Editing a nanobody against a GYD family protein

A surface rich in alanine poses a chemical problem for a binder: methyl groups offer no charge to pair with, no hydrogen bonds and little to grip. The site addressed here, on a GYD family protein from Methylocaldum marinum, was such a surface, a helical face bordered by a second helix, polar loops and a strand.

Target sequence: MSLRPAEPSTSWSVRVSPDAFHVAYPLPCDLVSNTAEGLIMAIYIVLNQFTDQGVRALKDTTKRADTIREMARKLGVTTKAFYWTLGDYDVVDIFDAPDDASIAALVASIGAAGNVRTQTLRAFSEEEMNGIIAKLG

Starting nanobody: QVQLQESGGGLVQAGGSLRLSCAASGTISDILFMGWYRQAPGKERELVAGITSTGGTIYADSVKSRFTISRDNAKNTVYLQMNSLKPEDTAVYYCAAVAASGLNGLYWGQGTQVTVSS

Modelled complex:
């Protein structure tokens, strides 16, 4: 008699047809928990350059990083590091994220505030890179 | 490549409701994220609500429980239902999208004004 959809994703967010947006919360079957054992995390490096606005409000840069950490947490993204750098880039962020969509949401929100322009790199660990090399035949 | 068209803004009294729509067109097959952002005069643009291609949603704390984001995949349109509007919700609301082919490509709509009078 339970008529719950068989996914998503639900827990948040499930599914029937992946394309149905009538369910606005996380779903799927038995994910008793979103434990790290059940998720494959990918590494992303975000390169930031301050805009004129961001430079004028430089005193706020670490407070803005706190806001970014909180948003990452809400998206299931782990913030590994922020570094303020000298050179062509002004801040380098390192994240682990469960999928491209989560990092896309985070990066969109970072750029939307208008303080930085970003470039995002999907990075591979040595172990991941060895796996890619094995596919080169 | 991706064009976004917002609609549904306007003037409404406090406590009222509005529904914003954002229709995506162009090369839209790989959109990973769509969201609504807003900018009030003198403030930075901030996230209001977003929805990922996998169905996950995120909301700013200030709108949680009052606003609901949804997406109609058949129409490639994202909606923001805004209930219990307050004067502090007055802002220009922008739709944004990120496509997979350019994780560095953030696309914006032109913005639609929402004004909540007391």
């Amino acid at each position: 008699m339970s008529l719950r959809p068989a996914e998503p994703s639900t827990s948040w967010s499930v599914r029937v047809s992946p394309d149905a947006f009538h369910v606005a919360y996380p779903l799927p079957c038995d994910l008793v928990s979103n434990t790290a054992e059940g998720l494959i995390m990918a590494i992303y490096i975000v390169l930031n350059q301050f805009t004129d606005q961001g430079v004028r409000a430089l005193k706020d840069t670490t407070k803005r990083a706190d806001t970014i950490r909180e948003m990452a947490r809400k998206l299931g993204v782990t913030t590994k590091a922020f570094y303020w750098t000298l050179g062509d880039y002004d801040v380098v962020d390192i994240f682990d994220a469960p999928d491209d969509a989560s990092i896309a949401a985070l990066v969109a929100s970072i750029g939307a505030a208008g303080n930085v322009r970003t470039q995002t790199l999907r990075a591979f660990s040595e172990e991941e890179m060895n796996g890619i090399i094995a596919k080169l035949g | 490549q991706v064009q976004l068209q917002e609609s549904g803004g306007g003037l409404v009294q406090a406590g009222g409701s509005l529904r914003l729509s954002c229709a995506a067109s162009g090369t839209i097959s790989d959109i990973l994220f769509m969201g609504w952002y807003r900018q009030a005069p003198g403030k930075e643009r901030e996230l209001v609500a977003g929805i990922t291609s996998t169905g996950g949603t995120i909301y700013a704390d200030s709108v949680k429980s009052r606003f609901t984001i949804s997406r109609d995949n058949a129409k490639n349109t994202v909606y923001l239902q805004m209930n219990s509007l307050k004067p502090e919700d007055t802002a220009v609301y922008y739709c944004a999208a990120v496509a997979a082919s350019g994780l560095n490509g953030l696309y914006w709509g032109q913005g639609t004004q929402v004004t909540v009078s007391s």

Residues are numbered sequentially along each chain, without an antibody numbering scheme. All structures and binding changes described here were computed from predicted models of the complex, and none was measured.

In the starting model, the nanobody's L32 and F33 (CDR1), T52 (CDR2), V98 and L106 (CDR3), and Y37, R45 and W108 (framework) covered the target helix from D100 to A112. Its CDR3 residues L103 and N104 reached the target strand around T120, while I58 and D61 met the second helix at target L75 and K74, respectively. A script chose the edits, and each candidate was built on and compared with the working design, the best one up to that point.

Candidate 1. L32W in CDR1, together with G55V and G56Y in CDR2, was strongly disfavored by the calculation. L32 had rested against target D100 and A104, while neither glycine had a steady contact, and the edited nanobody could not be placed with confidence. Tryptophan may have been too bulky, or the loop may have needed its flexible glycines, but the effects could not be separated.

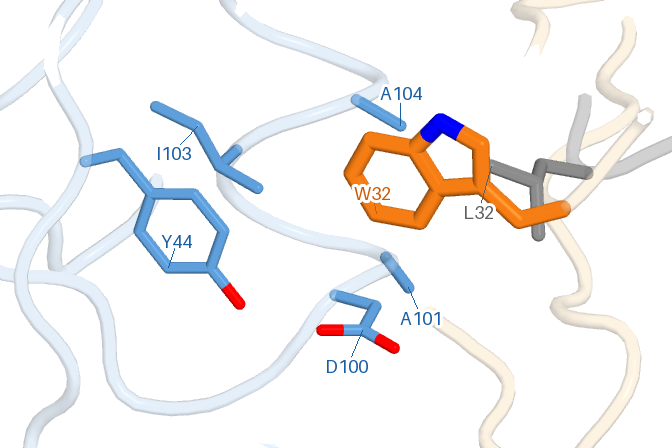
L32W near target D100, A101 and A104, with the old side chain in gray, the new one in orange and target residues in blue. Only one of the repeated predictions is pictured each time, with dashes for its possible hydrogen bonds; some don't hold up in repeat predictions, and the text doesn't count them.

Candidate 2. With N104I in CDR3, predicted affinity decreased. The asparagine had packed against target Q119 and hydrogen-bonded to the backbone of T120. Isoleucine, whose side chain cannot make that bond, kept no steady contact. The pose shifted, and although the nanobody's E44 now touched target A113, this apparently did not replace the polar link to the strand.

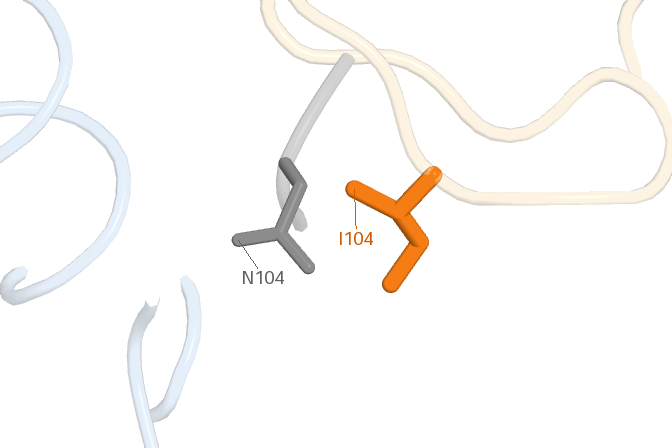
N104I, with the old binder laid onto the new pose and no target residue close enough to draw.

Candidate 3. F33L in CDR1 brought a large predicted loss. The phenylalanine had covered target A104, A105 and A108, and with leucine no reliable binding arrangement emerged. Both residues are hydrophobic, which suggested that shape mattered here: a broad, flat ring can span neighboring methyl groups that a smaller branched chain cannot.

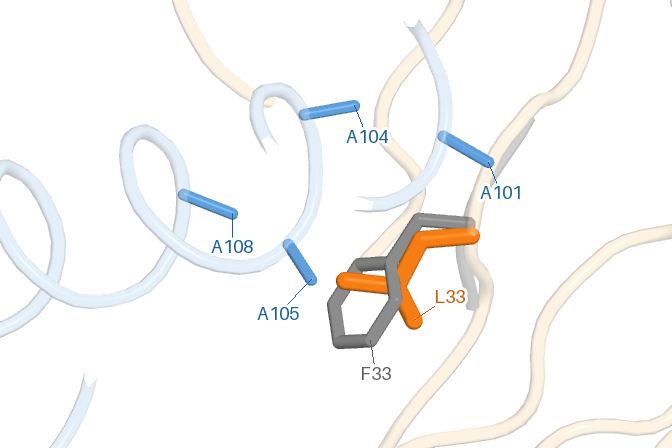
F33L near target A104, A105 and A108, with the variant laid onto the earlier design's pose.

Candidate 4. G55T and I58V in CDR2, combined with L106P in CDR3, were predicted to weaken binding. Position 55 still had no steady partner, V58 still touched target L75, and P106 still touched target A108. The shifted pose even added a contact from the nanobody's E44 to target A113 and backbone hydrogen bonds from its L103 and N104 to the strand. These contacts did not explain the loss.

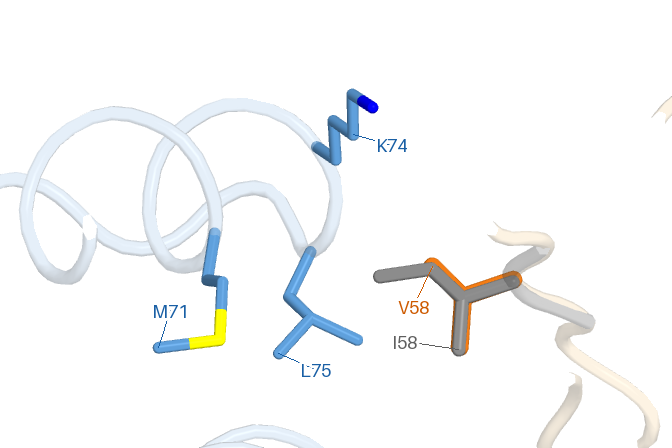
I58V beside target M71, K74 and L75.

Candidate 5. Predicted affinity decreased sharply with F33K, and the model of the complex became uncertain. The edit replaced the ring over target A104, A105 and A108 with a flexible, positively charged chain. Alanines cannot compensate a buried charge, so lysine probably added that penalty to the loss of the ring.

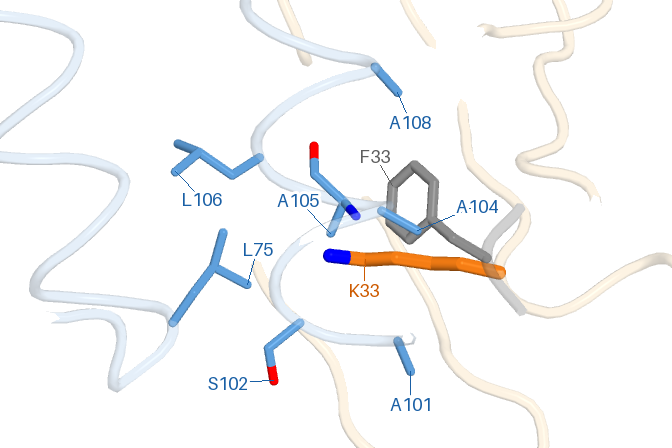
F33K near target A104, A105 and A108, with the variant laid onto the earlier design's pose.

Candidate 6. N104R was disfavored by the calculation. The nanobody adopted a different pose, in which arginine had no steady contact in place of asparagine's links to target Q119 and T120. Arginine can donate hydrogen bonds, so polarity alone seemed insufficient. Taken with the isoleucine result, this suggested that the short amide had a suitable reach for the strand backbone.

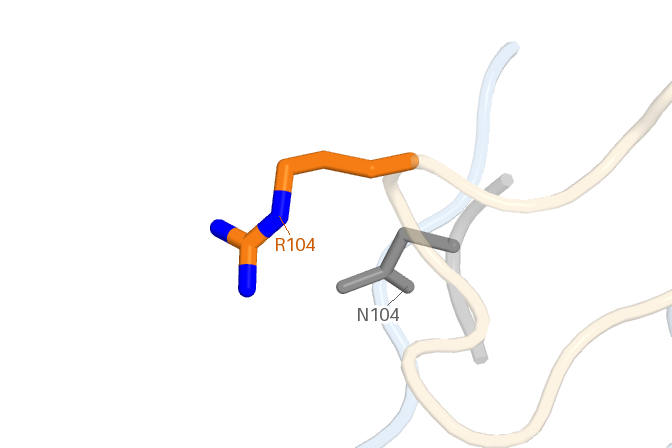
N104R, with the old binder laid onto the new pose and no target residue close enough to draw.

Candidate 7. The combination of G55D, I58F and L106Y gave a predicted loss. D55 found no steady partner, and F58 kept the contact with target L75. Where leucine had touched only target A108, Y106 also packed on V107 and G111 and hydrogen-bonded to T118 and the V107 backbone. However, the pose shifted and the nanobody's N104 lost its bond to target T120. The new contacts may have come at that bond's expense, though no single edit could be blamed.

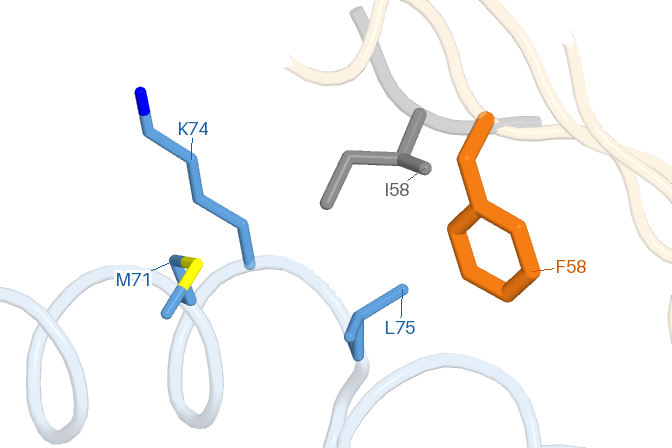
I58F beside target M71, K74 and L75.

Candidate 8. T54S in CDR2, with V98L and N104G in CDR3, was predicted to weaken binding greatly. T54 had only grazed target D99, V98 had packed on A104, and N104 had engaged the strand. The candidate had no dependable pose. Removing the asparagine was a plausible cause, given the earlier edits there, but the larger leucine could also have crowded the helix.

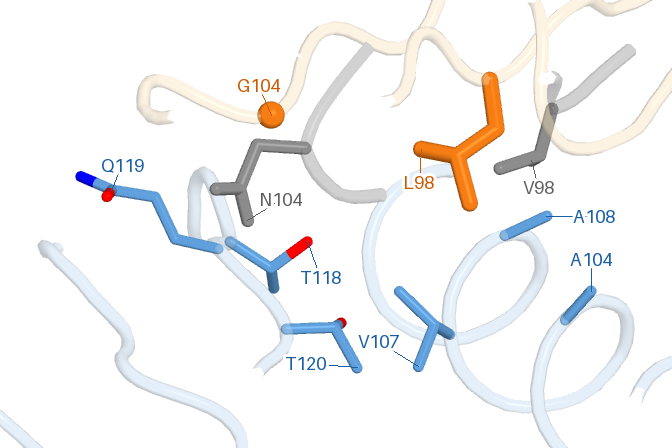
N104G and V98L near target A104, A108, Q119 and T120.

Candidate 9. With A100G in CDR3, predicted affinity increased, and this candidate became the working design. Neither alanine nor glycine had a steady target contact. The pose shifted and the nanobody's N104 stopped packing on target Q119, so the contacts offered no clear explanation. Glycine permits backbone angles that alanine disfavors and may have let the loop settle more comfortably.

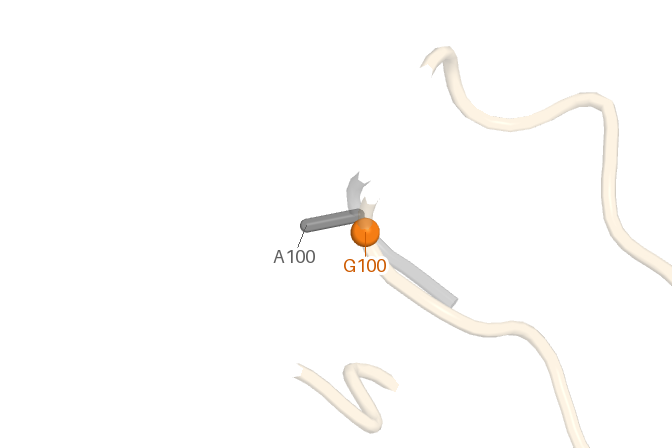
A100G, with no target residue close enough to draw.

Candidate 10. I58V, this time alone, was predicted to weaken binding. In the new working design, I58 packed on both K74 and L75 of the target. Valine, one carbon shorter, reached only L75 in a shifted pose. The extra length probably helped isoleucine reach the hydrocarbon portion of the lysine side chain.

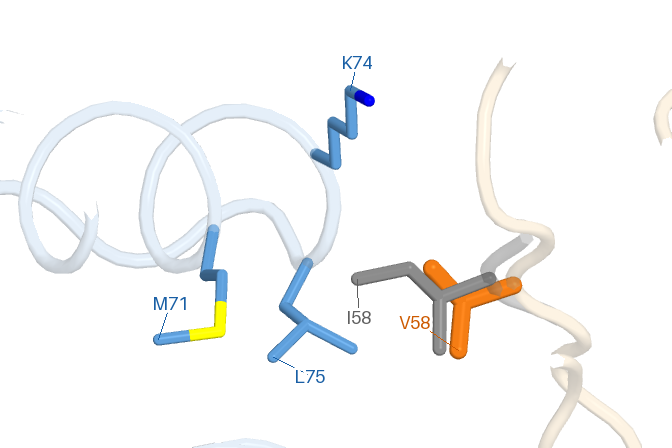
I58V near target M71, K74 and L75.

Candidate 11. L106M left predicted affinity essentially unchanged and was not kept. Methionine packed on target A108 just as leucine had. This small nonpolar contact appeared to be served equally by a branched or an unbranched chain.

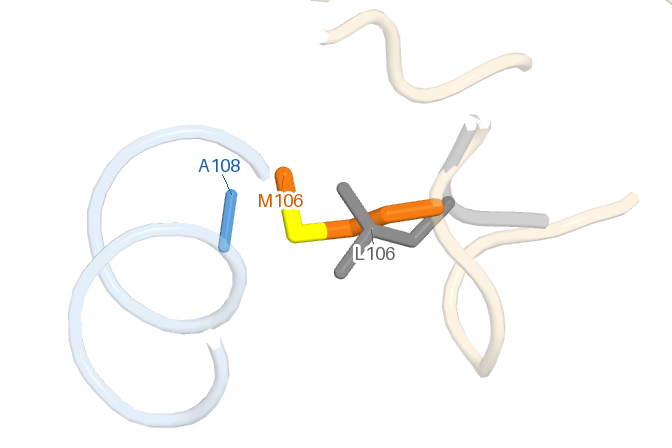
L106M beside target A108.

Candidate 12. The calculation strongly disfavored I58E. Glutamate might have been expected to pair with target K74, but it touched only L75. As the pose shifted, the nanobody also lost the salt bridge from its D61 to K74 and the hydrogen bond from its E44 to target Q53. A carboxylate probably suited this nonpolar patch poorly, and it may have disturbed the existing ion pair.

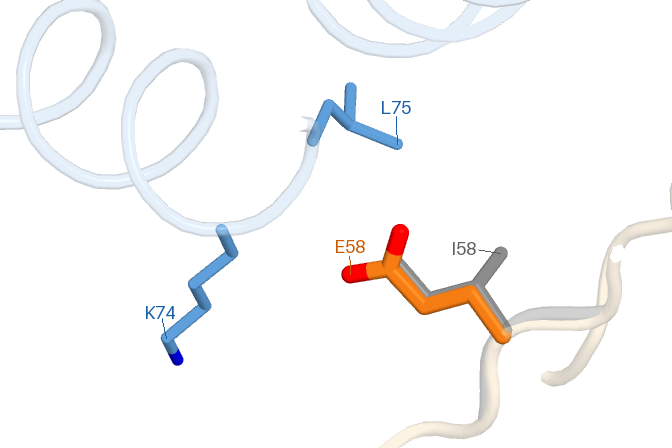
I58E near target K74 and L75, with the old binder laid onto the new pose.

Candidate 13. F33Y produced a predicted gain and joined A100G in the working design. Tyrosine covered target A104, A105 and A108 as phenylalanine had, consistent with a preference for a flat ring. Why the hydroxyl helped was unclear: it made no identified hydrogen bond to the target, and the nanobody's Y37 lost its bond to the backbone of target S109.

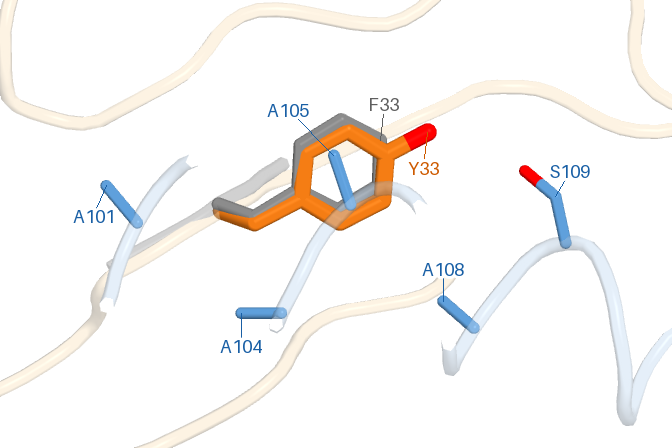
F33Y among target A101, A104, A105, A108 and S109.

Candidate 14. T54S in CDR2, with G102N and L106A in CDR3, was favored by the calculation, and all three edits were carried forward. S54 still grazed target D99, N102 lost glycine's faint touch on T120, and A106 still packed on A108. Elsewhere, the nanobody's L47 gained a contact with target M71 and its V98 with A108. Its L103 gave up packing on target Y44, D100 and I103 but formed a backbone hydrogen bond to T120. CDR3 may have reseated against the helix and strand, although the gain could be assigned only to the group.

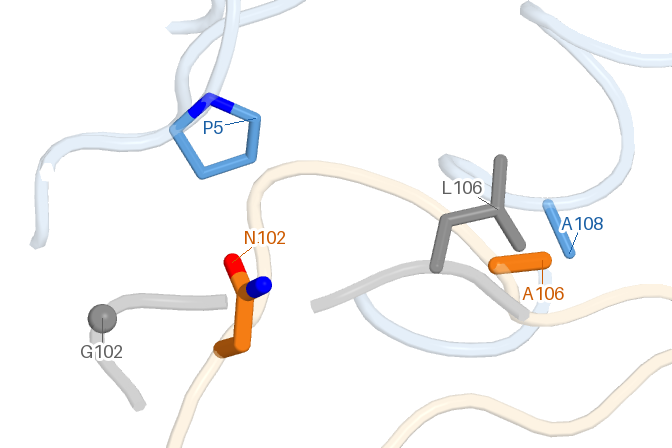
L106A and G102N, with target P5 and A108.

Candidate 15. Y33I was predicted to weaken binding severely. The tyrosine's cover over target A104, A105 and A108 gave way to a complex that could not be modelled with confidence. Like leucine before it, isoleucine supplied hydrophobicity without a flat face, reinforcing the inference that ring shape mattered.

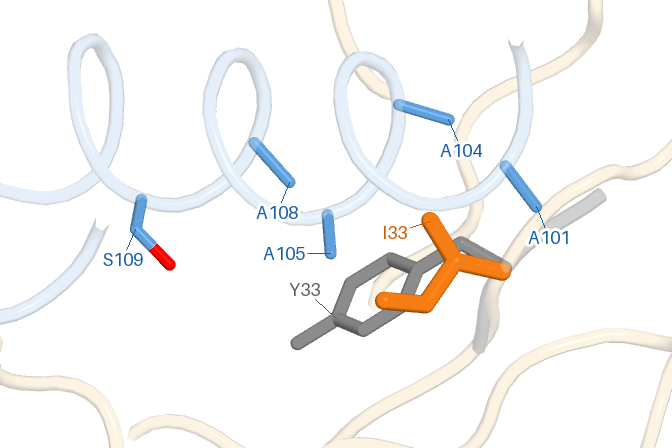
Y33I near target A104, A105 and A108, with the variant laid onto the earlier design's pose.

Candidate 16. The calculation was indifferent to S53N in CDR2, so serine stayed. Both residues merely brushed target A101. Exchanging small polar side chains probably mattered little at such a peripheral position.

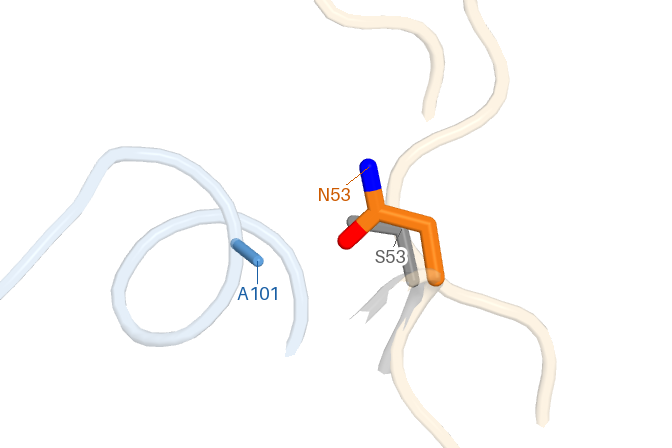
S53N beside target A101.

Candidate 17. A large predicted loss followed Y33D, and no trustworthy pose was found. Aspartate removed the ring from target A104, A105 and A108 and introduced a short, charged group that is costly to take out of water. As with lysine, the alanines presumably offered nothing in return.

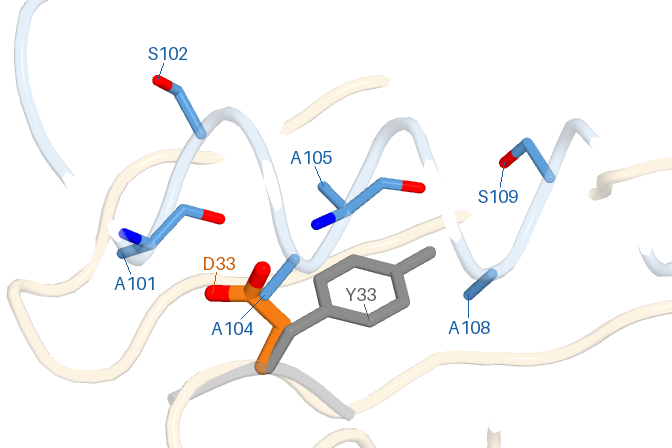
Y33D near target A104, A105 and A108, with the variant laid onto the earlier design's pose.

Candidate 18. With I58L, predicted affinity stayed about level, and isoleucine was retained. Leucine kept the packing on target K74 and L75 and also reached M71, while the nanobody's E44 regained a hydrogen bond to target Q53. The added contacts brought no clear benefit, suggesting that either nonpolar side chain of this size filled the space adequately.

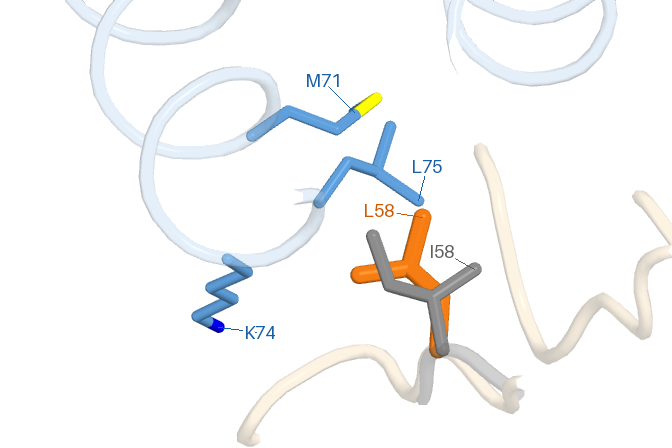
I58L beside target M71, K74 and L75.

The best design overall was candidate 14, which carried F33Y, T54S, A100G, G102N and L106A. Its interface was modelled with confidence, and it was predicted to bind far more strongly than the starting nanobody.

Final nanobody: QVQLQESGGGLVQAGGSLRLSCAASGTISDILYMGWYRQAPGKERELVAGITSSGGTIYADSVKSRFTISRDNAKNTVYLQMNSLKPEDTAVYYCAAVAGSNLNGAYWGQGTQVTVSS

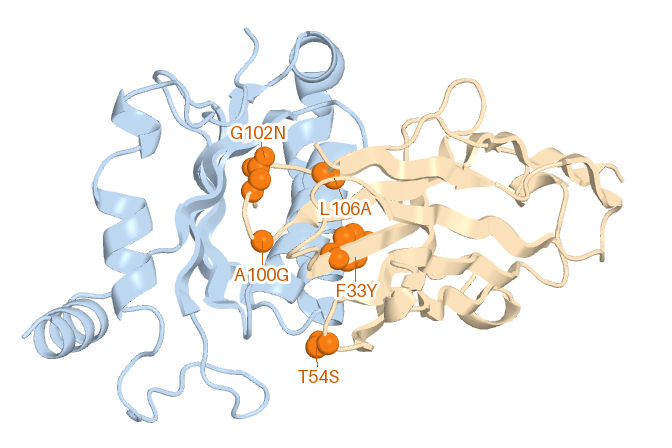
The whole final complex, with the target in pale blue, the binder in pale orange and the side chains that differ from the start as orange spheres.

For this target, the predictions favored above all an aromatic ring at nanobody position 33, over target A104, A105 and A108, with tyrosine ahead of phenylalanine. The nanobody's L32, Y37, V98 and W108 completed the cover of that helix, though none was tested alone. At the target strand, the predictions favored asparagine at nanobody position 104, bonded to the T120 backbone. Against target K74 and L75, they favored isoleucine or leucine at nanobody position 58, beside the salt bridge from D61.

Nanobody position 106 appeared more permissive: leucine and methionine were equivalent, and alanine was part of a favored combination. Glycine was preferred to alanine at position 100, despite having no steady target contact. The predictions argued against branched aliphatic or charged residues at 33, valine or glutamate at 58, and isoleucine or arginine at 104. They also gave no reason to pursue extra contacts for their own sake, since several candidates gained contacts with no predicted gain in binding.